Designing a nanobody against a NOMO1-like protein

How does a binder grip a surface where greasy side chains, charged groups and exposed backbone lie side by side? It must cover the nonpolar patches without leaving buried polar groups unpaired. That is the problem posed by this site on BOS complex subunit NOMO1-like from Hylobates moloch, whose sequence here may represent a single domain. The structures are all modeled, and every statement about binding is a prediction drawn from those models, never a measurement.

Target sequence: MGFSVIGRVLNGPEGDGVPEAVVTLNNQIKVKTKADGSFRLENITTGTYTIHAQKEHLYFETVTIKIAPNTPQLADIIATG

Starting nanobody (VHH, 125 residues): QVQLVESGGGSVQAGGSLRLSCAASGYTLSSYPVGWFRQAPGKEREGVAALYSSYGATYYADSVKGRFTVSLDNAKNTVYLQMNSLKPEDTALYYCAASRTRGFPGSRAKYYDYWGQGTQVTVSA

Structure prediction before any mutation:
């Protein structure tokens, strides 16, 4: 049994959302961002995960996140340039 | 106003361990991103580790994964960098930095707003 988690992919900490970015969790679960850069992951269980985004011409670092039922929103994923 | 004060640097032989501390005032480290950076002579500053405690997010540079651990003591408003299995290549001036960004800036120094003075780590072969 899992829960939903939301997040955003931004082109900088004050930047616009990145549309059509592929967000990958644990190198397995993939979703695409909407026009505003938002995304939603379904059926996520409590645990520690790696997450990164991919978009042509943008670079993103892979980070480690802890997900629990009381953490329904992730820190924004920010492109390095 | 915000102050970050690093401590815990020193000299150690390769294979040894050190624990750096960064005490903050005027800034709640558990609510905002904090990162550790380093700069060796003749090299660019690089992000080593970062923590966004309220979101449970961490970043480590590939060169330190499995050896360095970033952590936070909420009661002391202090972030730590535990450095194990140290190598001569880890020799550098280490900086603590904090960010007001809502997102996780990771290794990107330009997104960090407040910086400490640095603490020297020297690892001899």
């Amino acid at each position: 049994m899992g829960f939903s988690v939301i997040g955003r992919v931004l082109n900088g900490p004050e930047g616009d959302g990145v549309p059509e970015a592929v967000v990958t969790l644990n190198n397995q679960i993939k979703v695409k961002t909407k026009a505003d850069g938002s995304f939603r992951l379904e059926n996520i269980t409590t645990g520690t995960y790696t997450i990164h985004a991919q978009k042509e011409h943008l670079y993103f670092e892979t980070v480690t996140i802890k997900i629990a039922p009381n953490t329904p929103q992730l820190a924004d994923i920010i492109a390095t340039g | 106003q915000v102050q970050l004060v690093e401590s815990g640097g020193g000299s150690v032989q390769a294979g040894g361990s050190l624990r750096l501390s960064c005490a903050a005032s005027g800034y709640t480290l558990s609510s905002y991103p904090v990162g550790w950076f380093r700069q060796a002579p003749g090299k660019e500053r690089e992000g080593v580790a970062a923590l966004y405690s309220s979101y449970g997010a961490t970043y480590y540079a590939d060169s330190v994964k499995g050896r360095f651990t970033v952590s936070l003591d909420n009661a002391k408003n202090t972030v730590y960098l535990q450095m194990n299995s140290l190598k001569p290549e880890d020799t550098a001036l280490y900086y603590c930095a904090a960010s007001r960004t809502r997102g996780f800036p990771g290794s990107r120094a330009k997104y960090y707003d407040y910086w400490g003075q640095g603490t020297q780590v020297t690892v001899s072969a």

Residues are numbered sequentially along each chain, not by an antibody scheme. The nanobody meets the target through CDR2 (here positions 52 to 59) and CDR3 (here 101 to 111). Each variant is made from, and compared with, the incumbent, the leading design at that point. All substitutions are in the binder.

1. What happens when CDR3 receives Arg102Leu, Phe104Leu and Ser107Glu together? Predicted binding is far weaker, and the variant has no reliable docked position. In the starting design, Arg102 lies near the like-charged target Arg8, Phe104 rests on target Val63 and forms a backbone hydrogen bond with target Asp76, and Ser107 hydrogen-bonds to target Glu61. A glutamate facing Glu61 could be repelled, but no single substitution can be blamed.

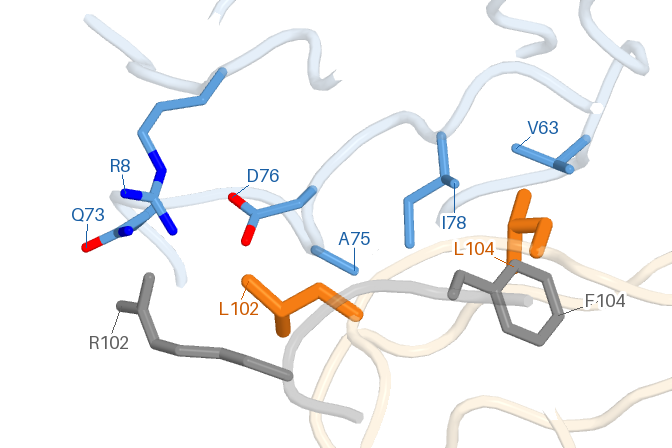
Arg102Leu and Phe104Leu, overlaid on the earlier pose near target Arg8, Val63 and Asp76, with old side chains gray, new ones orange and target residues blue. Only one of the repeated predictions is pictured each time, with dashes for its possible hydrogen bonds; the text counts only contacts that most of the models share.

2. How does Gly103Lys in CDR3 fare? It underperforms in silico, and the model cannot place it with confidence. Gly103 only grazes target Asp76 and Ile78. Lysine might in principle pair with the aspartate, but its long side chain may not fit this close to the target.

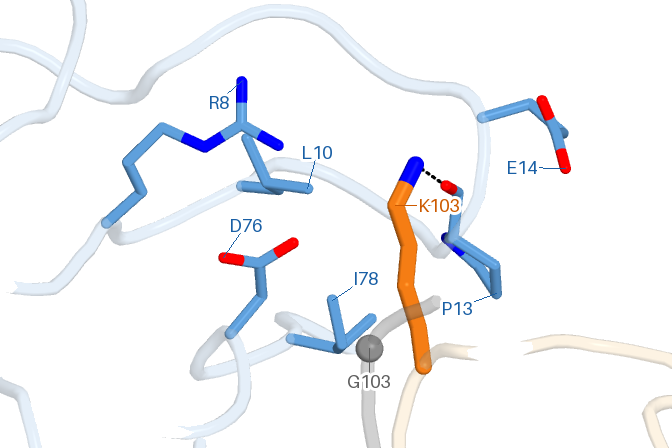
Gly103Lys near target Asp76 and Ile78.

3. What does Arg102Ser do on its own? Predicted binding is essentially unchanged, so the incumbent stays. The positive charge near target Arg8 disappears, and the serine hydrogen-bonds to target Asp76. Both changes look helpful, yet neither shows in the outcome, perhaps because exposed polar groups are already well served by water.

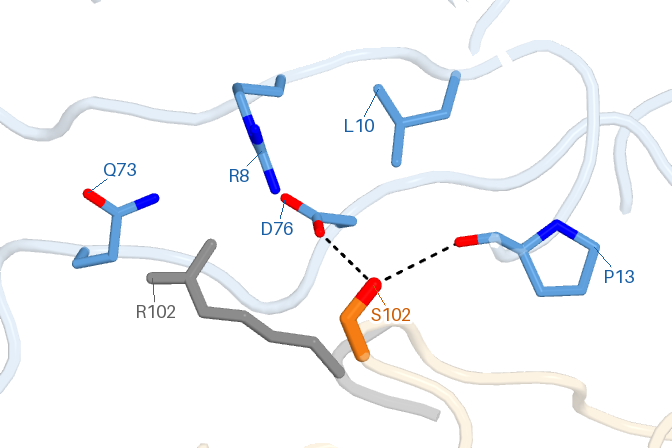
Arg102Ser near target Arg8 and Asp76.

4. What follows from combining Tyr59Trp in CDR2 with Phe104Leu and Ser107Asn in CDR3? The set is computed to be highly unfavorable, with no dependable binding geometry. Binder Tyr59 and Ser107 both contact target Glu61 in the incumbent, and larger replacements might crowd it. Like variant 1, this one alters both 104 and 107, so their effects cannot be separated.

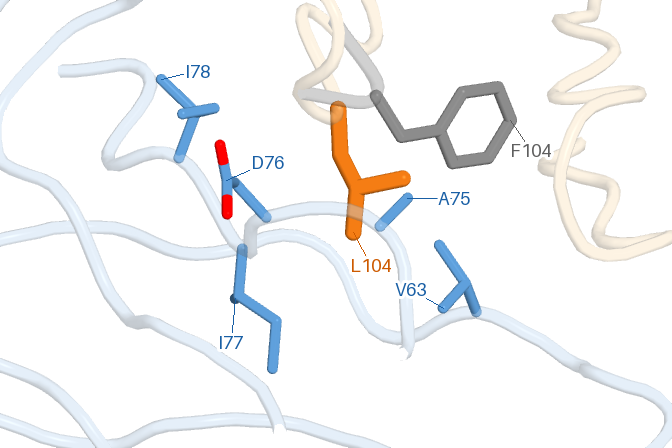
Phe104Leu near target Val63, Ala75 and Asp76.

5. What is the effect of Tyr55Asn in CDR2? Predicted binding is much weaker, and no convincing complex emerges. The tyrosine lies across target Gln73, Leu74 and Ala75. Asparagine is shorter and more polar, so it probably cannot cover this partly nonpolar stretch as an aromatic ring does.

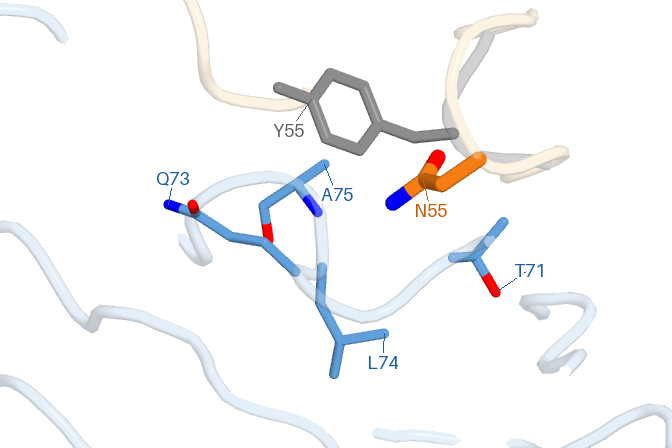
Tyr55Asn near target Gln73, Leu74 and Ala75.

6. How does Thr101Val in CDR3 compare? It performs on a par with the incumbent in silico and is not kept. Valine swaps threonine's hydroxyl for a methyl group and touches target Pro13 as before, which suggests that the hydroxyl is dispensable. Elsewhere, binder Arg108 loses its hydrogen bond to the backbone of target Ile78, and binder Tyr111 loses contact with the same residue, at no evident net cost.

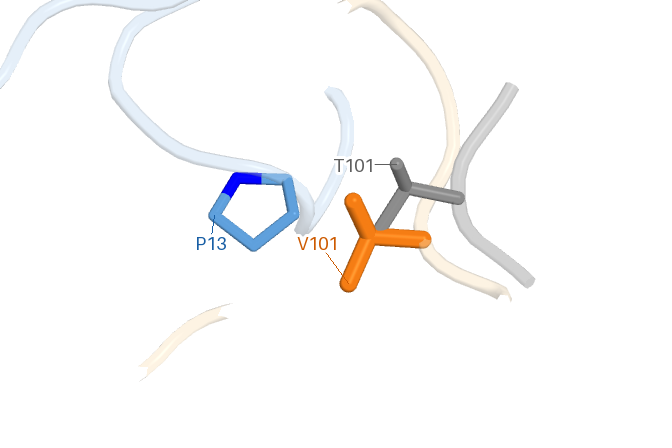
Thr101Val beside target Pro13.

7. What comes of making Tyr55Asp, Arg102Asn and Gly103Asn at once? The variant underperforms badly in silico and cannot be docked with any certainty. It removes the ring that covers target Gln73 to Ala75, the charge near target Arg8 and the glycine beside target Asp76 and Ile78. Given variant 5, losing the ring could be enough, though the two asparagines may contribute.

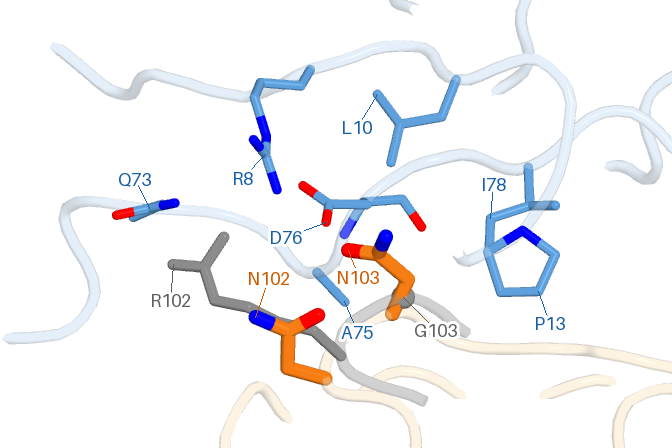
Arg102Asn and Gly103Asn, overlaid on the earlier pose near target Arg8, Asp76 and Ile78.

8. How do Gly56Asp and Tyr59Arg in CDR2 fare alongside Gly106His in CDR3? The combination is computed to be favorable and becomes the incumbent. Asp56 lies against target Lys66, whose backbone now bonds to binder Tyr55 instead of position 56. Arg59 keeps the tyrosine's contact with target Glu61 and adds a salt bridge. His106 reaches target Glu61 and Thr80, where glycine only brushed Glu61.

Binder Arg102 also leaves target Arg8 and gains a backbone bond with target Asp76, while binder Arg108 loses its bond to target Ile78 and binder Tyr111 parts from target Pro13. Better charge pairing and fuller coverage are plausible reasons for the gain, but the credit belongs to the set.

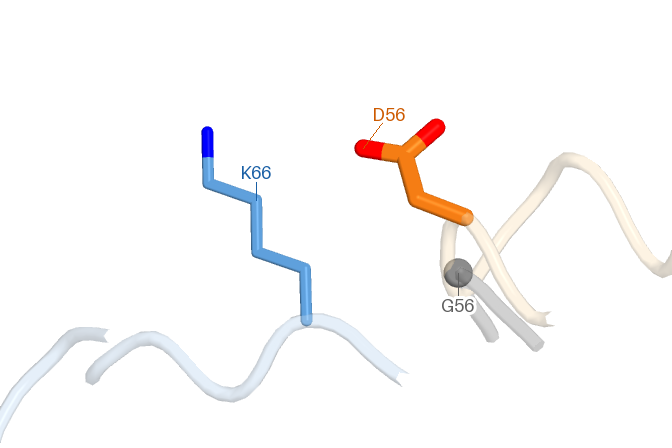
Gly56Asp beside target Lys66.

9. What does Arg108Gln in CDR3 bring? Predicted binding is weaker. By now the arginine only skims target Thr80 and Gly81, whereas glutamine settles against Thr80 and binder Tyr111 regains target Pro13. These contacts do not explain the decline. One possibility is that a positive charge is useful in the neighborhood of target Glu61.

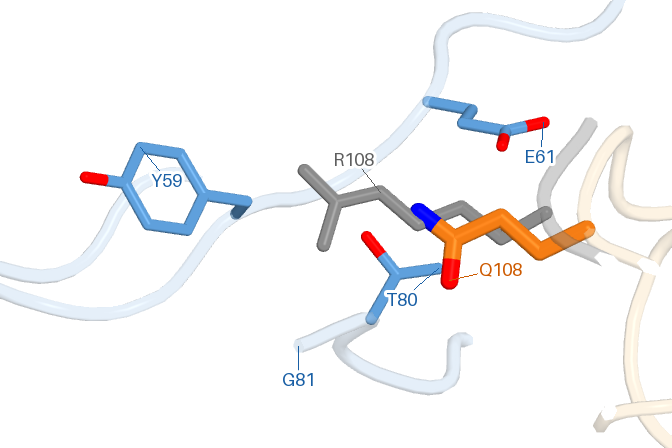
Arg108Gln near target Glu61, Thr80 and Gly81.

10. What happens with Gly103Ser? It outperforms the incumbent in silico and is carried forward. Glycine makes only glancing contact with target Ala75, Asp76 and Ile78, while serine sits against the last two. Binder Tyr55 gains a hydrogen bond to the backbone of target Ala75, and binder Tyr111 returns to target Pro13. A small side chain seems to fill a space that may have been too tight for lysine.

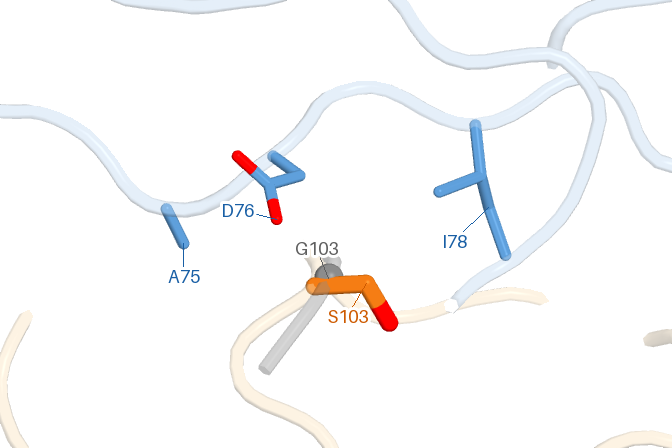
Gly103Ser near target Ala75, Asp76 and Ile78.

11. How does the design respond to Tyr111Asp in CDR3? Predicted binding falls sharply. Tyrosine spans target Gly12, Pro13 and Ile78, but aspartate finds no lasting partner. A short, charged group is probably a poor cover for this nonpolar patch. CDR2 is affected too: binder Thr58 loses its backbone bond with target Thr64, and binder Tyr55 its bond to target Gln73. New contacts from binder residues 55, 104 and 105 evidently do not compensate.

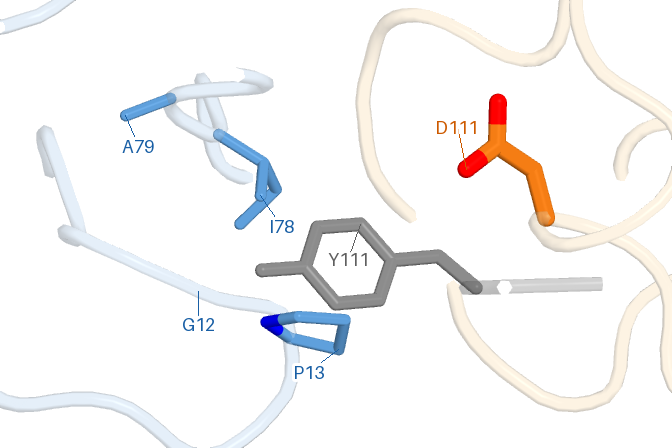
Tyr111Asp near target Gly12, Pro13 and Ile78.

12. What does Phe104Leu do as a lone substitution? It is computed to be favorable, and the variant takes over as incumbent. Leucine keeps the backbone bond with target Asp76 and the contacts with target Val63, Ala75 and Ile77, but gives up the ring's contacts with target Ile65 and Leu74. Binder Tyr55 also loses its bond to Ala75, and binder Ser103 its contact with Asp76.

A shorter contact list does not explain a gain, though leucine may fit the hydrophobic groove more comfortably. The same substitution appeared in variants 1 and 4, on a different background and with other changes, which shows how little a combined result says about one member.

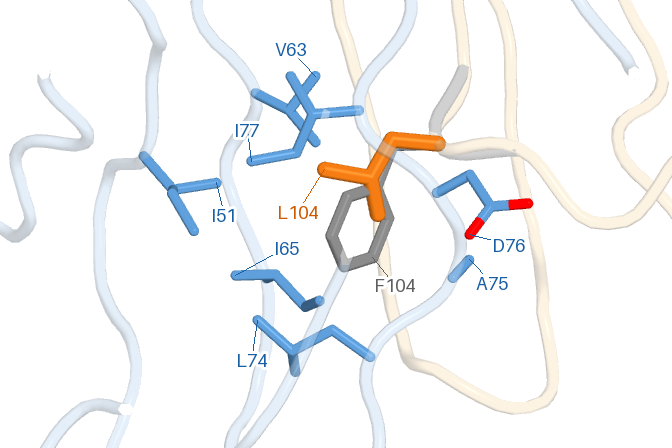
Phe104Leu among target Val63, Ile65, Ala75 and Ile77.

13. What results from Ser103Gly, with leucine now at 104? The reversion underperforms by a wide margin in silico. Serine's contact with target Ile78 gives way to a light touch on Ala75, Asp76 and Ile78. Binder Leu104 loses target Ile77, binder His106 shifts from Ile78 toward target Tyr59 and Glu61, and binder Ser107 loses its backbone hydrogen bond to Glu61. These spreading changes suggest that flexible glycine lets the loop slip.

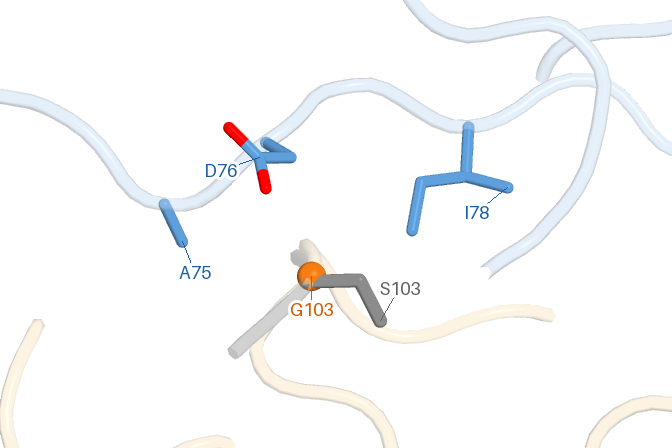
Ser103Gly near target Ala75, Asp76 and Ile78.

14. Where does Asp56Tyr leave the design? Predicted binding stays about level, and Asp56 is retained. Tyrosine also lies against target Lys66 and takes over the backbone bond to it from binder Tyr55, which additionally loses its bond to target Gln73. Since a neutral ring does about as well, a negative charge at 56 appears unnecessary.

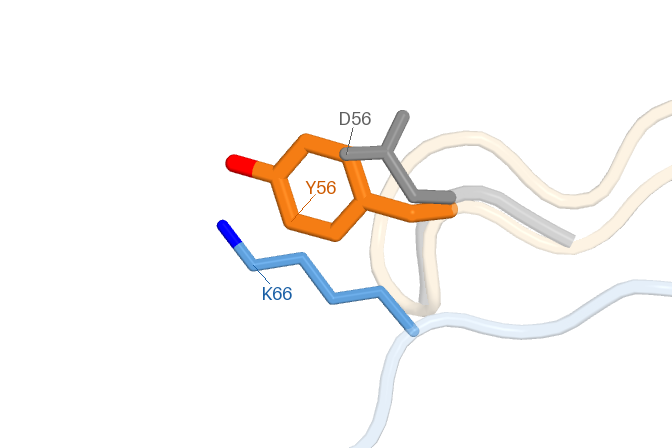
Asp56Tyr beside target Lys66.

15. What is the consequence of Pro105Leu in CDR3? It is computed to be strongly unfavorable. Both residues touch target Val63, but the neighboring binder Leu104 trades target Val63 and Ile77 for Ile65. The contacts alone hardly account for so large a drop. Proline restricts the backbone, so it may hold the loop in a shape that leucine cannot maintain.

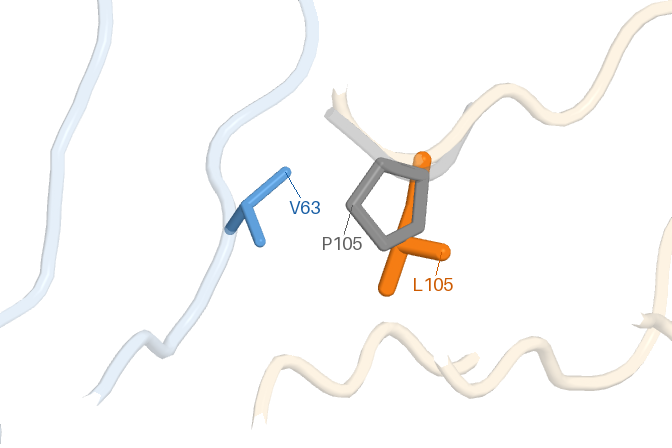
Pro105Leu beside target Val63.

16. How does Leu104Val turn out? Predicted binding is far weaker, and the model settles on no trustworthy arrangement. The incumbent's leucine contacts target Val63, Ala75 and Ile77 while bonding to the backbone of target Asp76. Valine is shorter and branches next to the backbone, so it may fall short of a groove that leucine and phenylalanine both reach, or distort the loop.

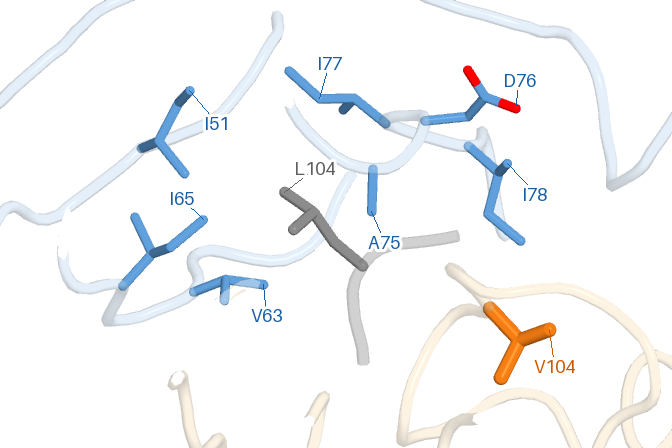
Leu104Val, overlaid on the earlier pose near target Val63, Ala75, Asp76 and Ile77.

17. What does Ser103Pro do? It outperforms in silico and becomes the incumbent. Proline rests against target Ile78, as serine did. Binder Leu104 loses target Val63 and Ile77, just as in variant 15, so those losses alone do not decide the outcome. The gain may come from a compact nonpolar ring that suits Ile78 and stiffens the loop, consistent with serine's advantage over glycine.

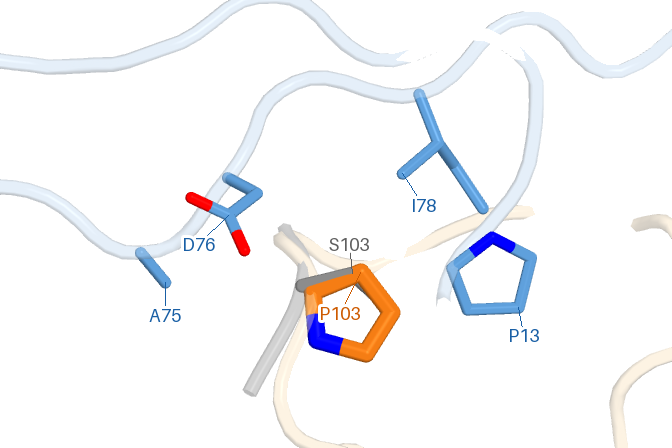
Ser103Pro near target Asp76 and Ile78.

Variant 17 is the best design overall. It carries Gly56Asp, Tyr59Arg, Gly103Pro, Phe104Leu and Gly106His. Its predicted binding is far stronger than that of the starting nanobody, and its interface is modeled with confidence.

Final sequence: QVQLVESGGGSVQAGGSLRLSCAASGYTLSSYPVGWFRQAPGKEREGVAALYSSYDATRYADSVKGRFTVSLDNAKNTVYLQMNSLKPEDTALYYCAASRTRPLPHSRAKYYDYWGQGTQVTVSA

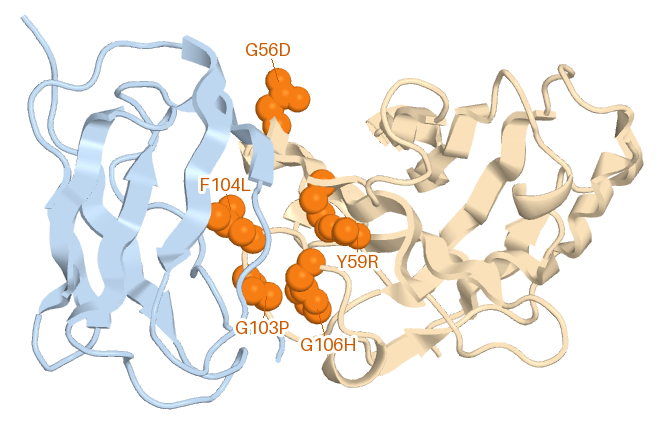
The final complex, with the target pale blue, the binder pale orange and the side chains that differ from the start as orange spheres.

What does this target want from a binder? The predictions favor aromatic cover in two places: binder Tyr55 over target Ile65, Leu74 and Ala75, and binder Tyr111 over target Gly12, Pro13 and Ile78. In CDR3 they favor a compact, apparently well-constrained run of Pro103 against target Ile78, Leu104 against target Ala75 and Pro105 against target Val63. Backbone hydrogen bonds from binder residues 55, 58 and 104 to target Lys66, Thr64 and Asp76 complete this core.

Around target Glu61 and Thr80, the favored design offers polar and basic groups: binder Arg59 for a salt bridge, Ser107 for hydrogen bonds, and His106 and Arg108 alongside. Of these, only Arg108 is tested alone. Binder positions 56, 101 and 102 look more tolerant, each accepting the one substitution tried there by itself.

The predictions argue against short polar residues at binder positions 55 and 111, glycine or lysine at 103, valine at 104, leucine at 105 and glutamine at 108. Throughout, they appear to favor side chains that fit the surface and preserve the loop's shape over those that merely add contacts.